# Minibinder mutations at the interface with the Tdi1 C-terminal domain

The target was a bacterial T6SS immunity protein Tdi1 C-terminal domain-containing protein.

Target sequence: MSDDRTLPALIAIDHDDYHAEHVGRLADGRQFFLTTPFAGALQGQAGNEFVALYLFDAAGALLEARIDEFGPRERVDPQARKRAYDARLAELGEVAFDRIEIVPFSLTRFGVEFGLIPNWPQDEGEQLSISLQPGDYMAFFEPWDSGDYDT

Starting binder sequence: GIRIELRRFPGRLAIVHAYYPRKPNEAEALEIMERVARRVAAEYPPKPRVAKVKVYAEPDDKRPLATIKMRLNGAKIIRAEVTLN

Predicted complex (target, then binder):
């Protein structure tokens, strides 16, 4: 209870066949996470679909983010997004799909916050959770090293 | 109809999936919210303070049709934010 305002040092993400399909390591020991964040339409702002590739050093610190935007979901050309996604994966060369352990990170691109964003407890009995944003499509909870997430 | 699946309850946060065959309009979203609020208040002790609801057409879809975040007092919705995807 003494550290409810403190981020975990690392969050583990196990490789799976769902939202964590493309997590792993490069030959040089860097870690990567390739994913498709999305911002839904809200309060007069149109939605936006993305492809995001995050690169981390071996210790899990963010090194680089390569992010492509595709506009609102209803206007996305699925083939263009698939091509961009495949191109980002191909940029990595040979990879191993495997569990990653990364430092929570945050960055702003296209007016949107990307990364592992804390939801700080507000009331008694609430717990810290961390959401992959935008889209909140992976949510992480203690134990932070489980490799598991909810949706 | 609307089917509600209670996923997880970490602390005072209820994580909920709702299944609905199409992107909800305002009235449909309100109905989903009210049913979820009543269900989580009845199901959990202590009562949730927040519910996050993902509305999906099918189980295991990667994209929800809508995302709803509600602050709750018992079964009463104090405020809500609906994002259409």
């Amino acid at each position: 209870m003494s550290d409810d305002r403190t981020l975990p040092a690392l969050i583990a993400i196990d490789h799976d066949d769902y939202h964590a399909e493309h997590v792993g390591r490069l030959a040089d020991g860097r870690q990567f996470f390739l994913t498709t964040p999305f911002a839904g339409a809200l309060q007069g702002q149109a939605g936006n679909e993305f492809v995001a590739l995050y690169l981390f050093d071996a210790a899990g610190a963010l090194l680089e983010a390569r992010i492509d935007e595709f506009g609102p979901r209803e206007r996305v050309d699925p083939q263009a997004r698939k091509r961009a996604y495949d191109a980002r994966l191909a940029e990595l060369g040979e990879v191993a799909f495997d569990r990653i352990e990364i430092v929570p990170f945050s960055l702003t691109r296209f007016g949107v916050e990307f990364g592992l964003i804390p939801n700080w407890p507000q009331d008694e009995g609430e717990q810290l959770s961390i959401s992959l944003q935008p889209g909140d499509y992976m949510a992480f909870f203690e134990p932070w090293d489980s490799g598991d997430y909810d949706t | 109809g609307i089917r509600i699946e209670l996923r997880r309850f970490p602390g005072r946060l209820a994580i909920v999936h709702a299944y609905y065959p199409r992107k909800p309009n305002e009235a449909e979203a309100l109905e989903i919210m009210e049913r979820v609020a009543r269900r989580v208040a009845a199901e959990y002790p202590p009562k949730p303070r927040v519910a996050k609801v993902k509305v999906y057409a099918e189980p295991d879809d990667k994209r929800p049709l809508a995302t709803i975040k509600m602050r709750l007092n018992g079964a009463k919705i104090i405020r809500a934010e609906v994002t259409l995807n």

All structures were predicted, and the binding outcomes were computed from their interfaces rather than measured.

## The binder's strands and adjoining loops

In step 1, mutating binder lysine 54 to isoleucine was a large predicted loss for binding. Lys54 had rested against target Asp136 and hydrogen-bonded to the backbones of Asp136 and Thr151. Ile54, which has no side-chain donor, only lay against Thr151. Binder Lys52 took over the backbone bonds, but this apparently did not compensate. The starting design remained the running best.

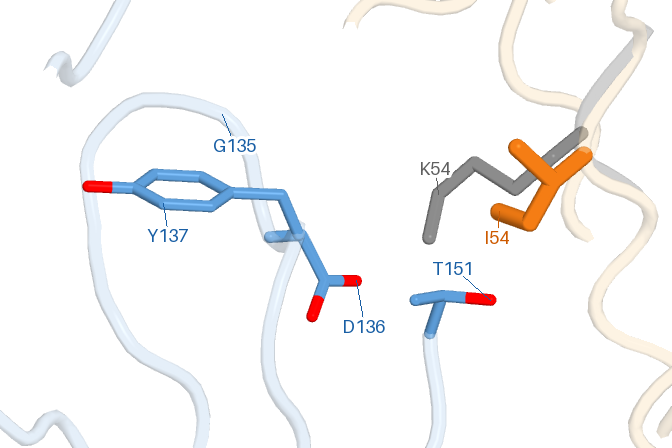
Lysine 54 to isoleucine near target Asp136 and Thr151, with the old side chain gray, the new one orange and target residues blue. Here and below, any dashes link polar atoms that lie close in one sampled model; a bond that most other predictions lack is treated as absent in the text.

If the binder took on the step 2 mutations, aspartate 61 to serine, glutamate 81 to phenylalanine and asparagine 85 to proline, its predicted engagement would be severely impaired. The variant could not be placed reliably on the target. The original residues had met target Tyr18, Leu42 and Phe38, respectively. Proline may have constrained the binder's C terminus, but no mutation was tested alone.

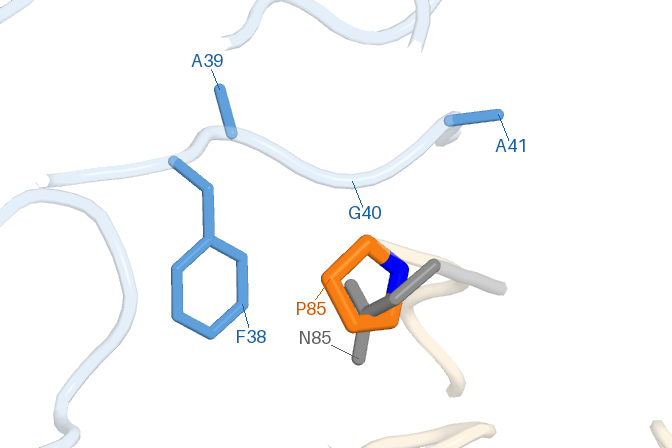
Asparagine 85 to proline, laid onto the earlier design's pose, with target Phe38, Ala39, Gly40 and Ala41.

Step 3, arginine 8 to glutamate, gave weaker computed binding. Arg8 had lain against target Phe141, whereas Glu8 only grazed target Asp150. Giving up contact with the aromatic ring while placing a negative charge near an aspartate probably accounted for the decline.

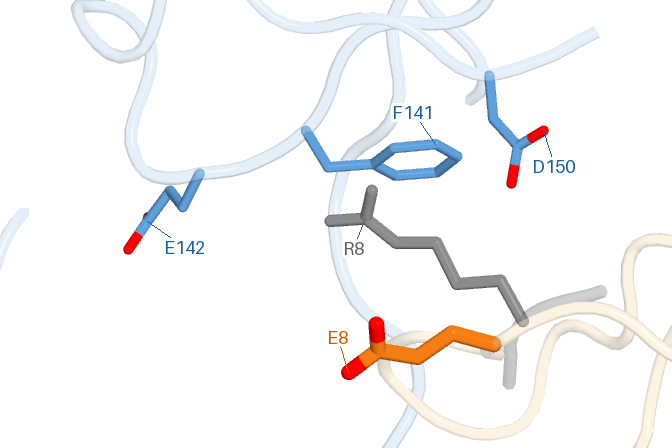
Arginine 8 to glutamate beside target Phe141, Glu142 and Asp150.

Were the binder to take on lysine 52 to glutamate, tyrosine 56 to lysine and arginine 63 to methionine, as in step 4, the predicted result would be a large loss of binding. No dependable complex emerged. Lys52 had hydrogen-bonded to target Ser131 and paired with Asp136, which a glutamate would tend to repel. Arg63 had hydrogen-bonded to target Thr36 and formed a salt bridge with Glu49, interactions that methionine is poorly suited to replace. Tyr56 had only brushed target Thr151. The individual costs could not be separated.

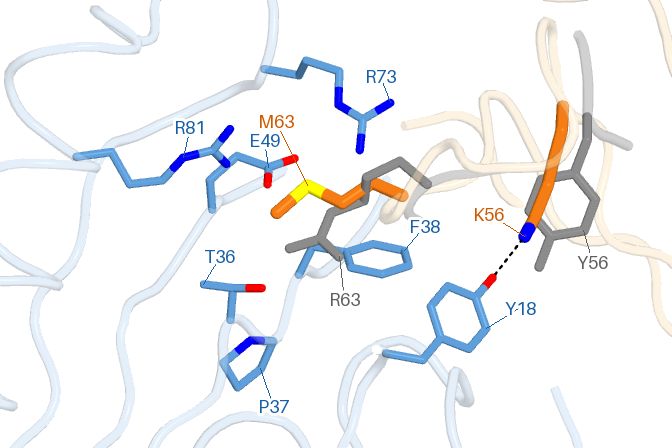
Arginine 63 to methionine and tyrosine 56 to lysine, with target Tyr18, Thr36, Phe38, Glu49 and Arg73.

## The target's acidic loop and the binder's last strand

In step 5, arginine 49 to lysine was predicted to be binding-neutral. Lys49 preserved the salt bridge to target Asp123 and also leaned against that residue, so either positive side chain appeared to serve. The running best was unchanged.

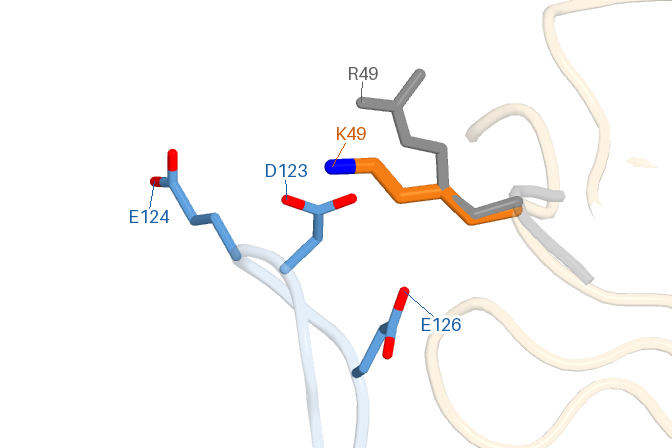
Arginine 49 to lysine beside target Asp123, Glu124 and Glu126.

With glutamate 81 to glutamine in step 6, the binder's modelled engagement was preserved. Both similarly sized side chains rested on target Leu42, a contact that apparently did not depend on charge. The mutation was not kept.

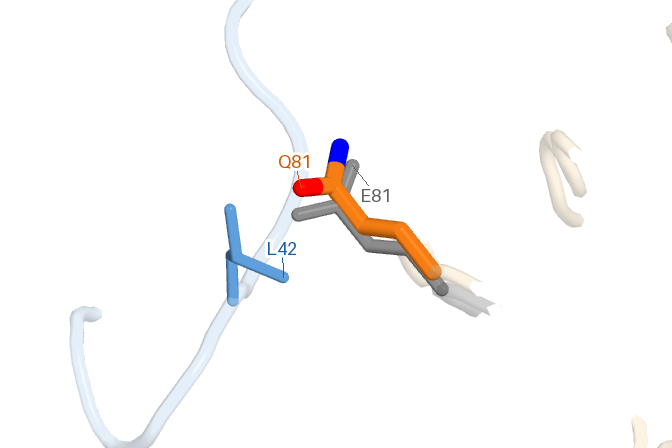
Glutamate 81 to glutamine next to target Leu42.

Step 7 combined arginine 7 to glutamate, lysine 62 to arginine and arginine 71 to lysine, and computed binding was far weaker. The variant's position on the target was uncertain. All the original residues had formed salt bridges: Arg7 with target Asp150, Lys62 with target Glu21, and Arg71 with target Asp123 and Glu126. The charge reversal at position 7 was a plausible cause, although the conservative exchanges also altered reach and hydrogen-bond geometry.

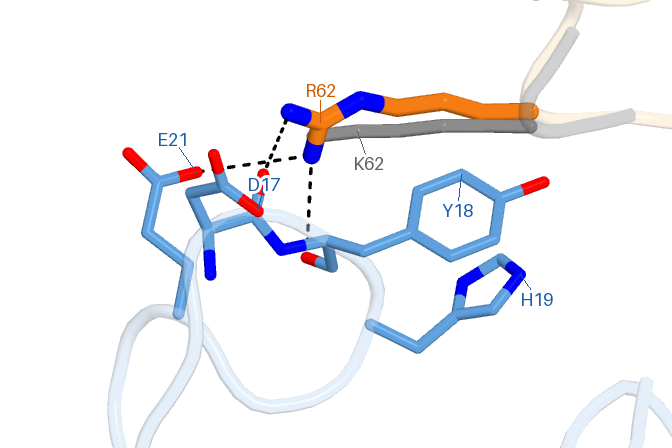
Lysine 62 to arginine among target Asp17, Tyr18, His19 and Glu21.

Were valine 82 changed to isoleucine, as in step 8, no appreciable change in binding would be expected. Either residue made only glancing contact with target Ala41 and Leu42, leaving the extra carbon little to do. The backbone of binder Asn85 gained a hydrogen bond to target Arg73 without evident benefit, and the starting design stayed in place.

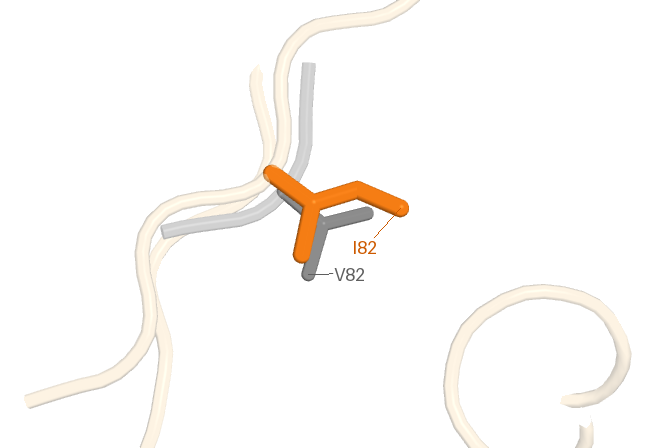
Valine 82 to isoleucine, with no target residue close enough to be drawn.

## Loop contacts and the binder's C terminus

In step 9, arginine 8 to tryptophan, arginine 63 to phenylalanine and proline 64 to isoleucine were together a large predicted loss for binding. No trustworthy binding mode was found. Arg8 had contacted target Phe141, and Pro64 had sat against target Phe38. Phenylalanine could not reproduce the polar bonds of Arg63, and removing the proline may have loosened that loop, but neither effect was isolated.

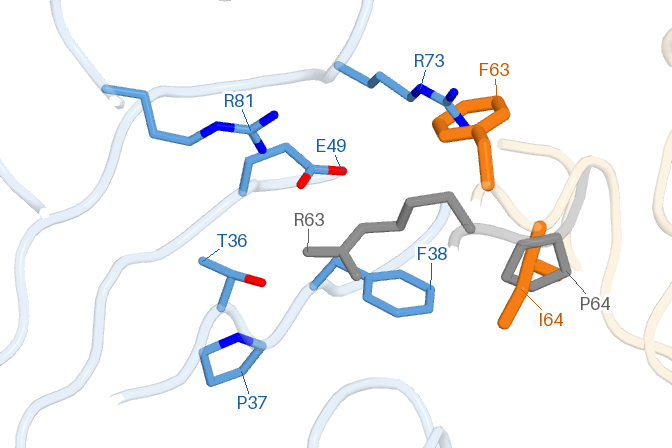
Arginine 63 to phenylalanine and proline 64 to isoleucine, laid onto the earlier design's pose, with target Thr36, Phe38, Glu49 and Arg73.

When the binder took on arginine 12 to leucine in step 10, its predicted engagement was enhanced. Arg12 had lain along target Gly125 and Glu126 without forming a salt bridge, and Leu12 covered the same residues. A shorter, less flexible nonpolar side chain may have made this contact more cheaply. Elsewhere, binder Arg8 left target Phe141 and replaced binder Arg7 as the partner of target Asp150, which may also have mattered. This variant became the running best.

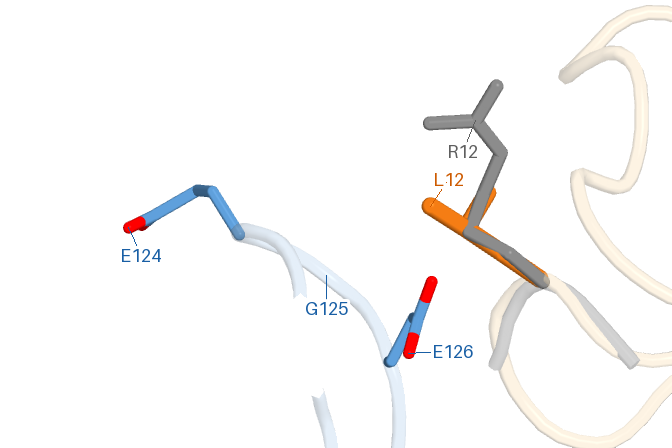
Arginine 12 to leucine against target Glu124, Gly125 and Glu126.

Computed binding was essentially unaltered in step 11, arginine 49 to serine. The salt bridge to target Asp123 gave way to a hydrogen bond with Glu126. A positive charge thus seemed dispensable here, at least when another polar contact replaced it. The running best retained Arg49.

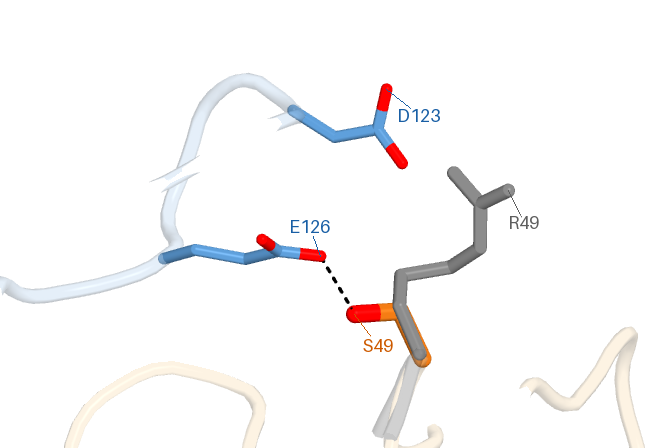
Arginine 49 to serine near target Asp123 and Glu126.

Were the binder to take on arginine 63 to leucine alone, as in step 12, a large loss of binding would be predicted. The modelled complex was no longer reliable. Arg63 had bonded to the side chain and backbone of target Thr36, paired with Glu49, and lain against Phe38 and Arg73. Leucine offers nonpolar surface but neither donors nor charge, which suggested that the arginine's polar network anchored the binder despite the nearby positive charge of target Arg81.

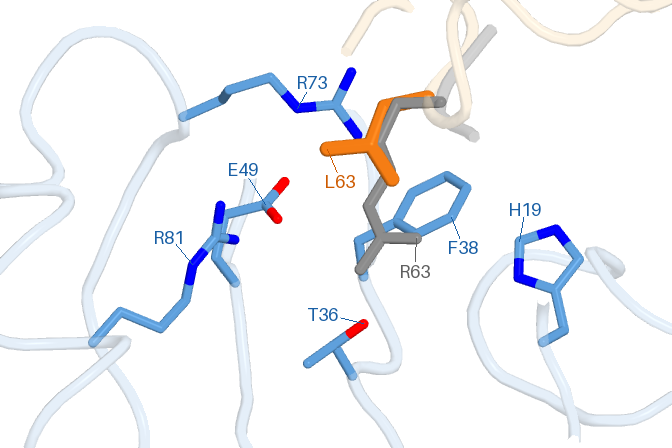
Arginine 63 to leucine amid target Thr36, Phe38, Glu49, Arg73 and Arg81.

In step 13, tyrosine 56 to tryptophan, arginine 79 to tyrosine and glutamate 81 to aspartate amounted to a large predicted loss for binding. Trp56 only skimmed target Tyr18 and Thr151, Tyr79 lost the arginine's faint contact with target Gln122, and the shorter Asp81 drew back from target Leu42. Binder His17 also lost a hydrogen bond to target Thr151, and binder Arg8 and Lys62 loosened their contacts. These scattered changes did not point to a single cause.

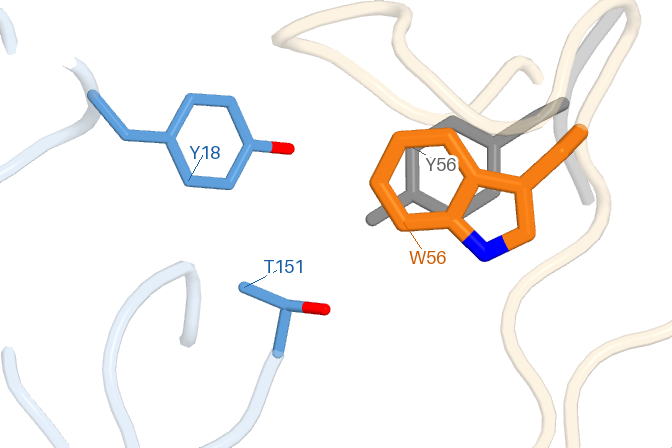
Tyrosine 56 to tryptophan near target Tyr18 and Thr151.

With leucine 13 to asparagine, lysine 69 to tyrosine and asparagine 85 to tyrosine in step 14, the binder's predicted engagement was greatly enhanced. Asn85 had met only target Phe38, whereas Tyr85 spread across Phe38, Ala39, Gly40 and Arg73, a surface well suited to a flat aromatic ring. Asn13 kept the leucine's contact with target Phe141, and neither residue at position 69 engaged the target consistently. Binder Arg71 settled against target Gln122 and binder Arg79 hydrogen-bonded to it, while binder Glu81 left target Leu42. Tyr85 showed the clearest structural change, but the credit belonged to the combination, which became the running best.

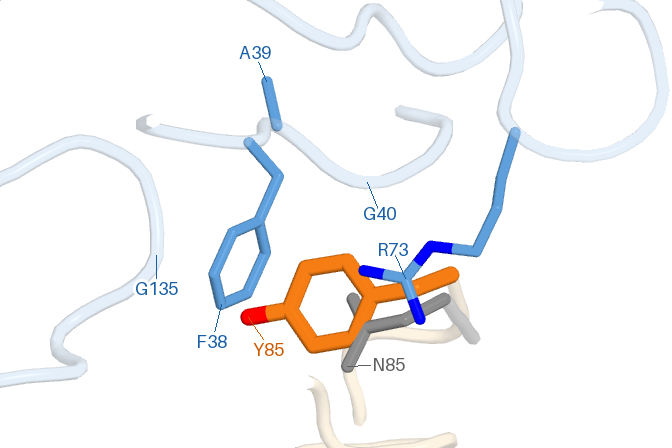
Asparagine 85 to tyrosine with target Phe38, Ala39, Gly40 and Arg73.

## Charged side chains across the binding face

Step 15 introduced isoleucine 15 to tryptophan, tyrosine 56 to threonine and arginine 63 to aspartate, and computed binding was much weaker. The variant could not be docked with confidence. Ile15 had fitted against target Phe141 and Asp150, where tryptophan may have been too bulky, while Tyr56 had been peripheral. Asp63 put a negative charge at the position that had paired with target Glu49, a likely contributor given step 12.

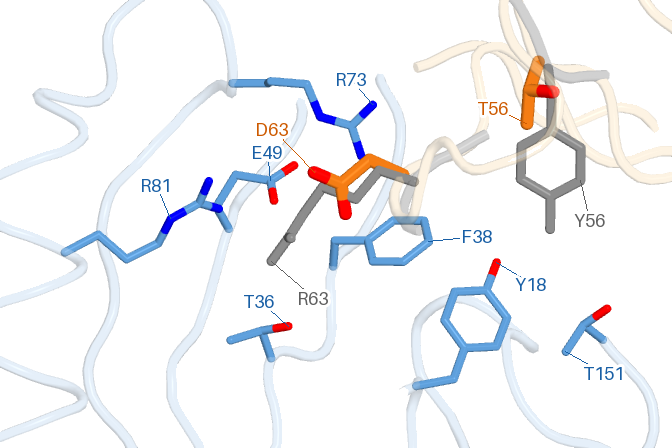
Arginine 63 to aspartate and tyrosine 56 to threonine, with target Tyr18, Thr36, Glu49, Arg73 and Thr151.

Were the binder to take on arginine 8 to lysine, arginine 49 to tyrosine and lysine 54 to asparagine, as in step 16, the predicted result would be a loss of binding. Lys8 maintained the salt bridge to target Asp150, but Tyr49 lost the one to target Asp123 and found no lasting substitute. Asn54 hydrogen-bonded to the backbone of target Thr151, leaving the Asp136 backbone to binder Lys52. This resembled the handover in step 1, although the mutations' shares were unresolved.

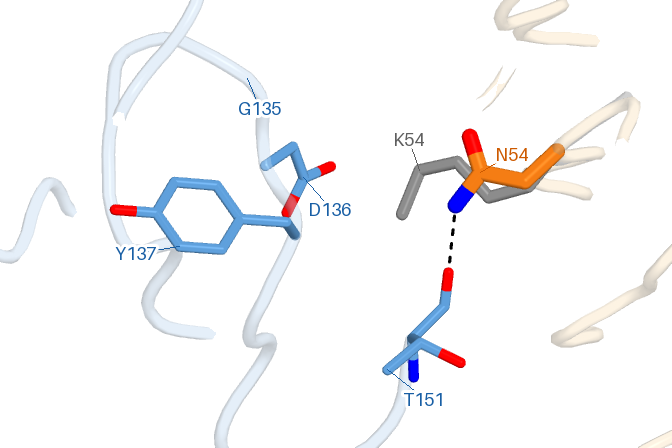
Lysine 54 to asparagine near target Gly135, Asp136, Tyr137 and Thr151.

In step 17, lysine 54 to threonine, arginine 63 to threonine and arginine 71 to histidine were jointly a predicted loss for binding. Thr54 also exchanged the backbone of target Asp136 for that of Thr151. Thr63 still touched target Arg73 but bonded to neither Thr36 nor Glu49, and His71 gave up target Gln122, Asp123 and Glu126. Reduced reach and charge probably explained the decline, though the contacts did not show why it was milder than in step 12.

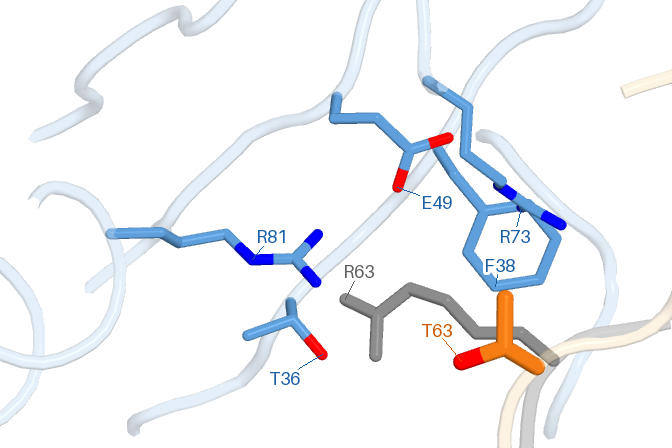
Arginine 63 to threonine among target Thr36, Phe38, Glu49, Arg73 and Arg81.

If the binder took on the step 18 mutations, arginine 49 to methionine, lysine 52 to histidine and arginine 63 to histidine, its modelled engagement would be severely impaired. The salt bridges to target Asp123, Asp136 and Glu49 from these positions all disappeared, although His63 kept a hydrogen bond to target Thr36 and lay against Phe38. The backbone bond between binder Leu84 and target Ala41 was also lost. Histidine, shorter and mostly uncharged, appeared to be a poor stand-in for lysine or arginine.

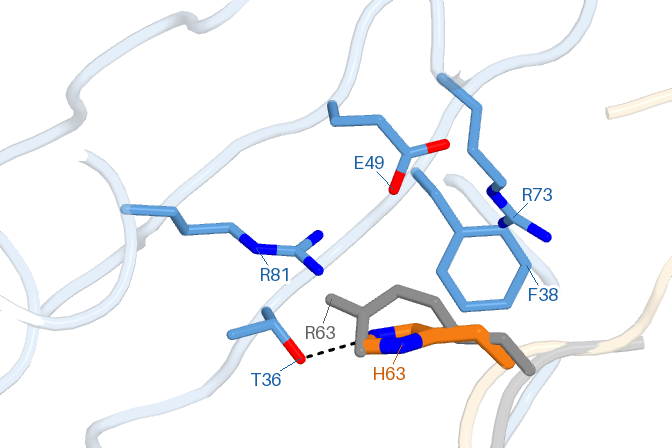
Arginine 63 to histidine with target Thr36, Phe38, Glu49, Arg73 and Arg81.

Step 19, threonine 67 to lysine, arginine 71 to asparagine and tyrosine 85 to tryptophan, gave far weaker computed binding. Lys67 gained a salt bridge to target Asp136, but Asn71 merely touched target Asp123, without the arginine's salt bridges. Trp85 contacted target Phe38 and Gly135 while leaving Ala39, Gly40 and Arg73. The binder also shifted, separating its Asn13 from target Phe141 and its Arg49 from target Asp123. The new ion pair apparently could not offset these combined losses.

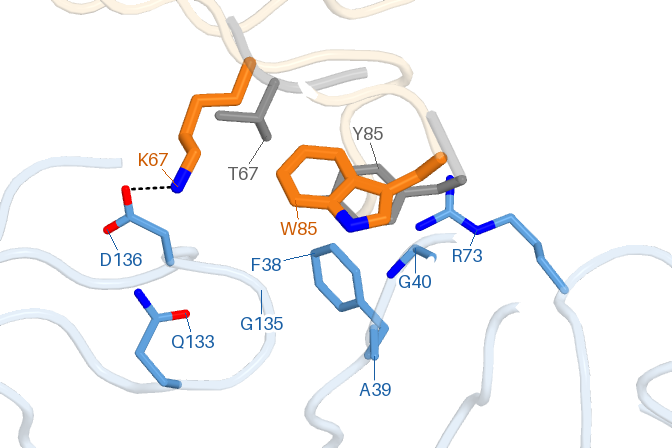
Tyrosine 85 to tryptophan and threonine 67 to lysine, with target Phe38, Gly40, Arg73, Gly135 and Asp136.

## What the target wants from a binder

The best design overall came from step 14 and carried leucine 12, asparagine 13, tyrosine 69 and tyrosine 85 in place of the starting residues. Its interface was modelled with confidence, and its predicted binding was far better than that of the starting design.

Final binder sequence: GIRIELRRFPGLNAIVHAYYPRKPNEAEALEIMERVARRVAAEYPPKPRVAKVKVYAEPDDKRPLATIYMRLNGAKIIRAEVTLY

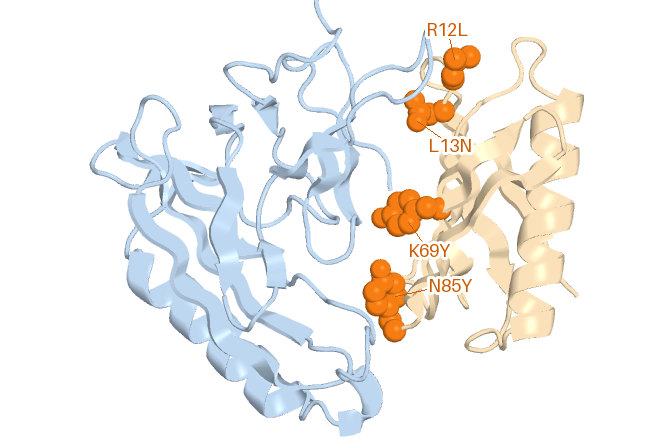
The whole final complex, with the target pale blue, the binder pale orange and side chains that differ from the start as orange spheres.

The predictions favored long, positive side chains facing the target's acidic groups and backbone. Single mutations supported binder Arg63 at target Thr36 and Glu49, binder Lys54 at the target Asp136 backbone, and binder Arg8 near target Phe141 and Asp150. Binder Lys52, Lys62 and Arg71 also formed salt bridges, with target Asp136, Glu21 and the Asp123–Glu126 loop respectively, but were changed only in combinations.

Around these residues, the predictions favored close surface contact: binder Leu12 on target Gly125 and Glu126, and, as part of a joint change, binder Tyr85 across target Phe38 to Gly40 and Arg73. Binder Pro10, Asn13 and Ile15 covered target Phe141, while binder His17 and Leu84 hydrogen-bonded to target Thr151 and Ala41.

Binder position 49 tolerated lysine or serine, position 81 glutamine and position 82 isoleucine, all without predicted gain. The predictions argued against any tested replacement of Arg63 or Lys54, particularly nonpolar ones, and against negative charge facing the target's acidic residues.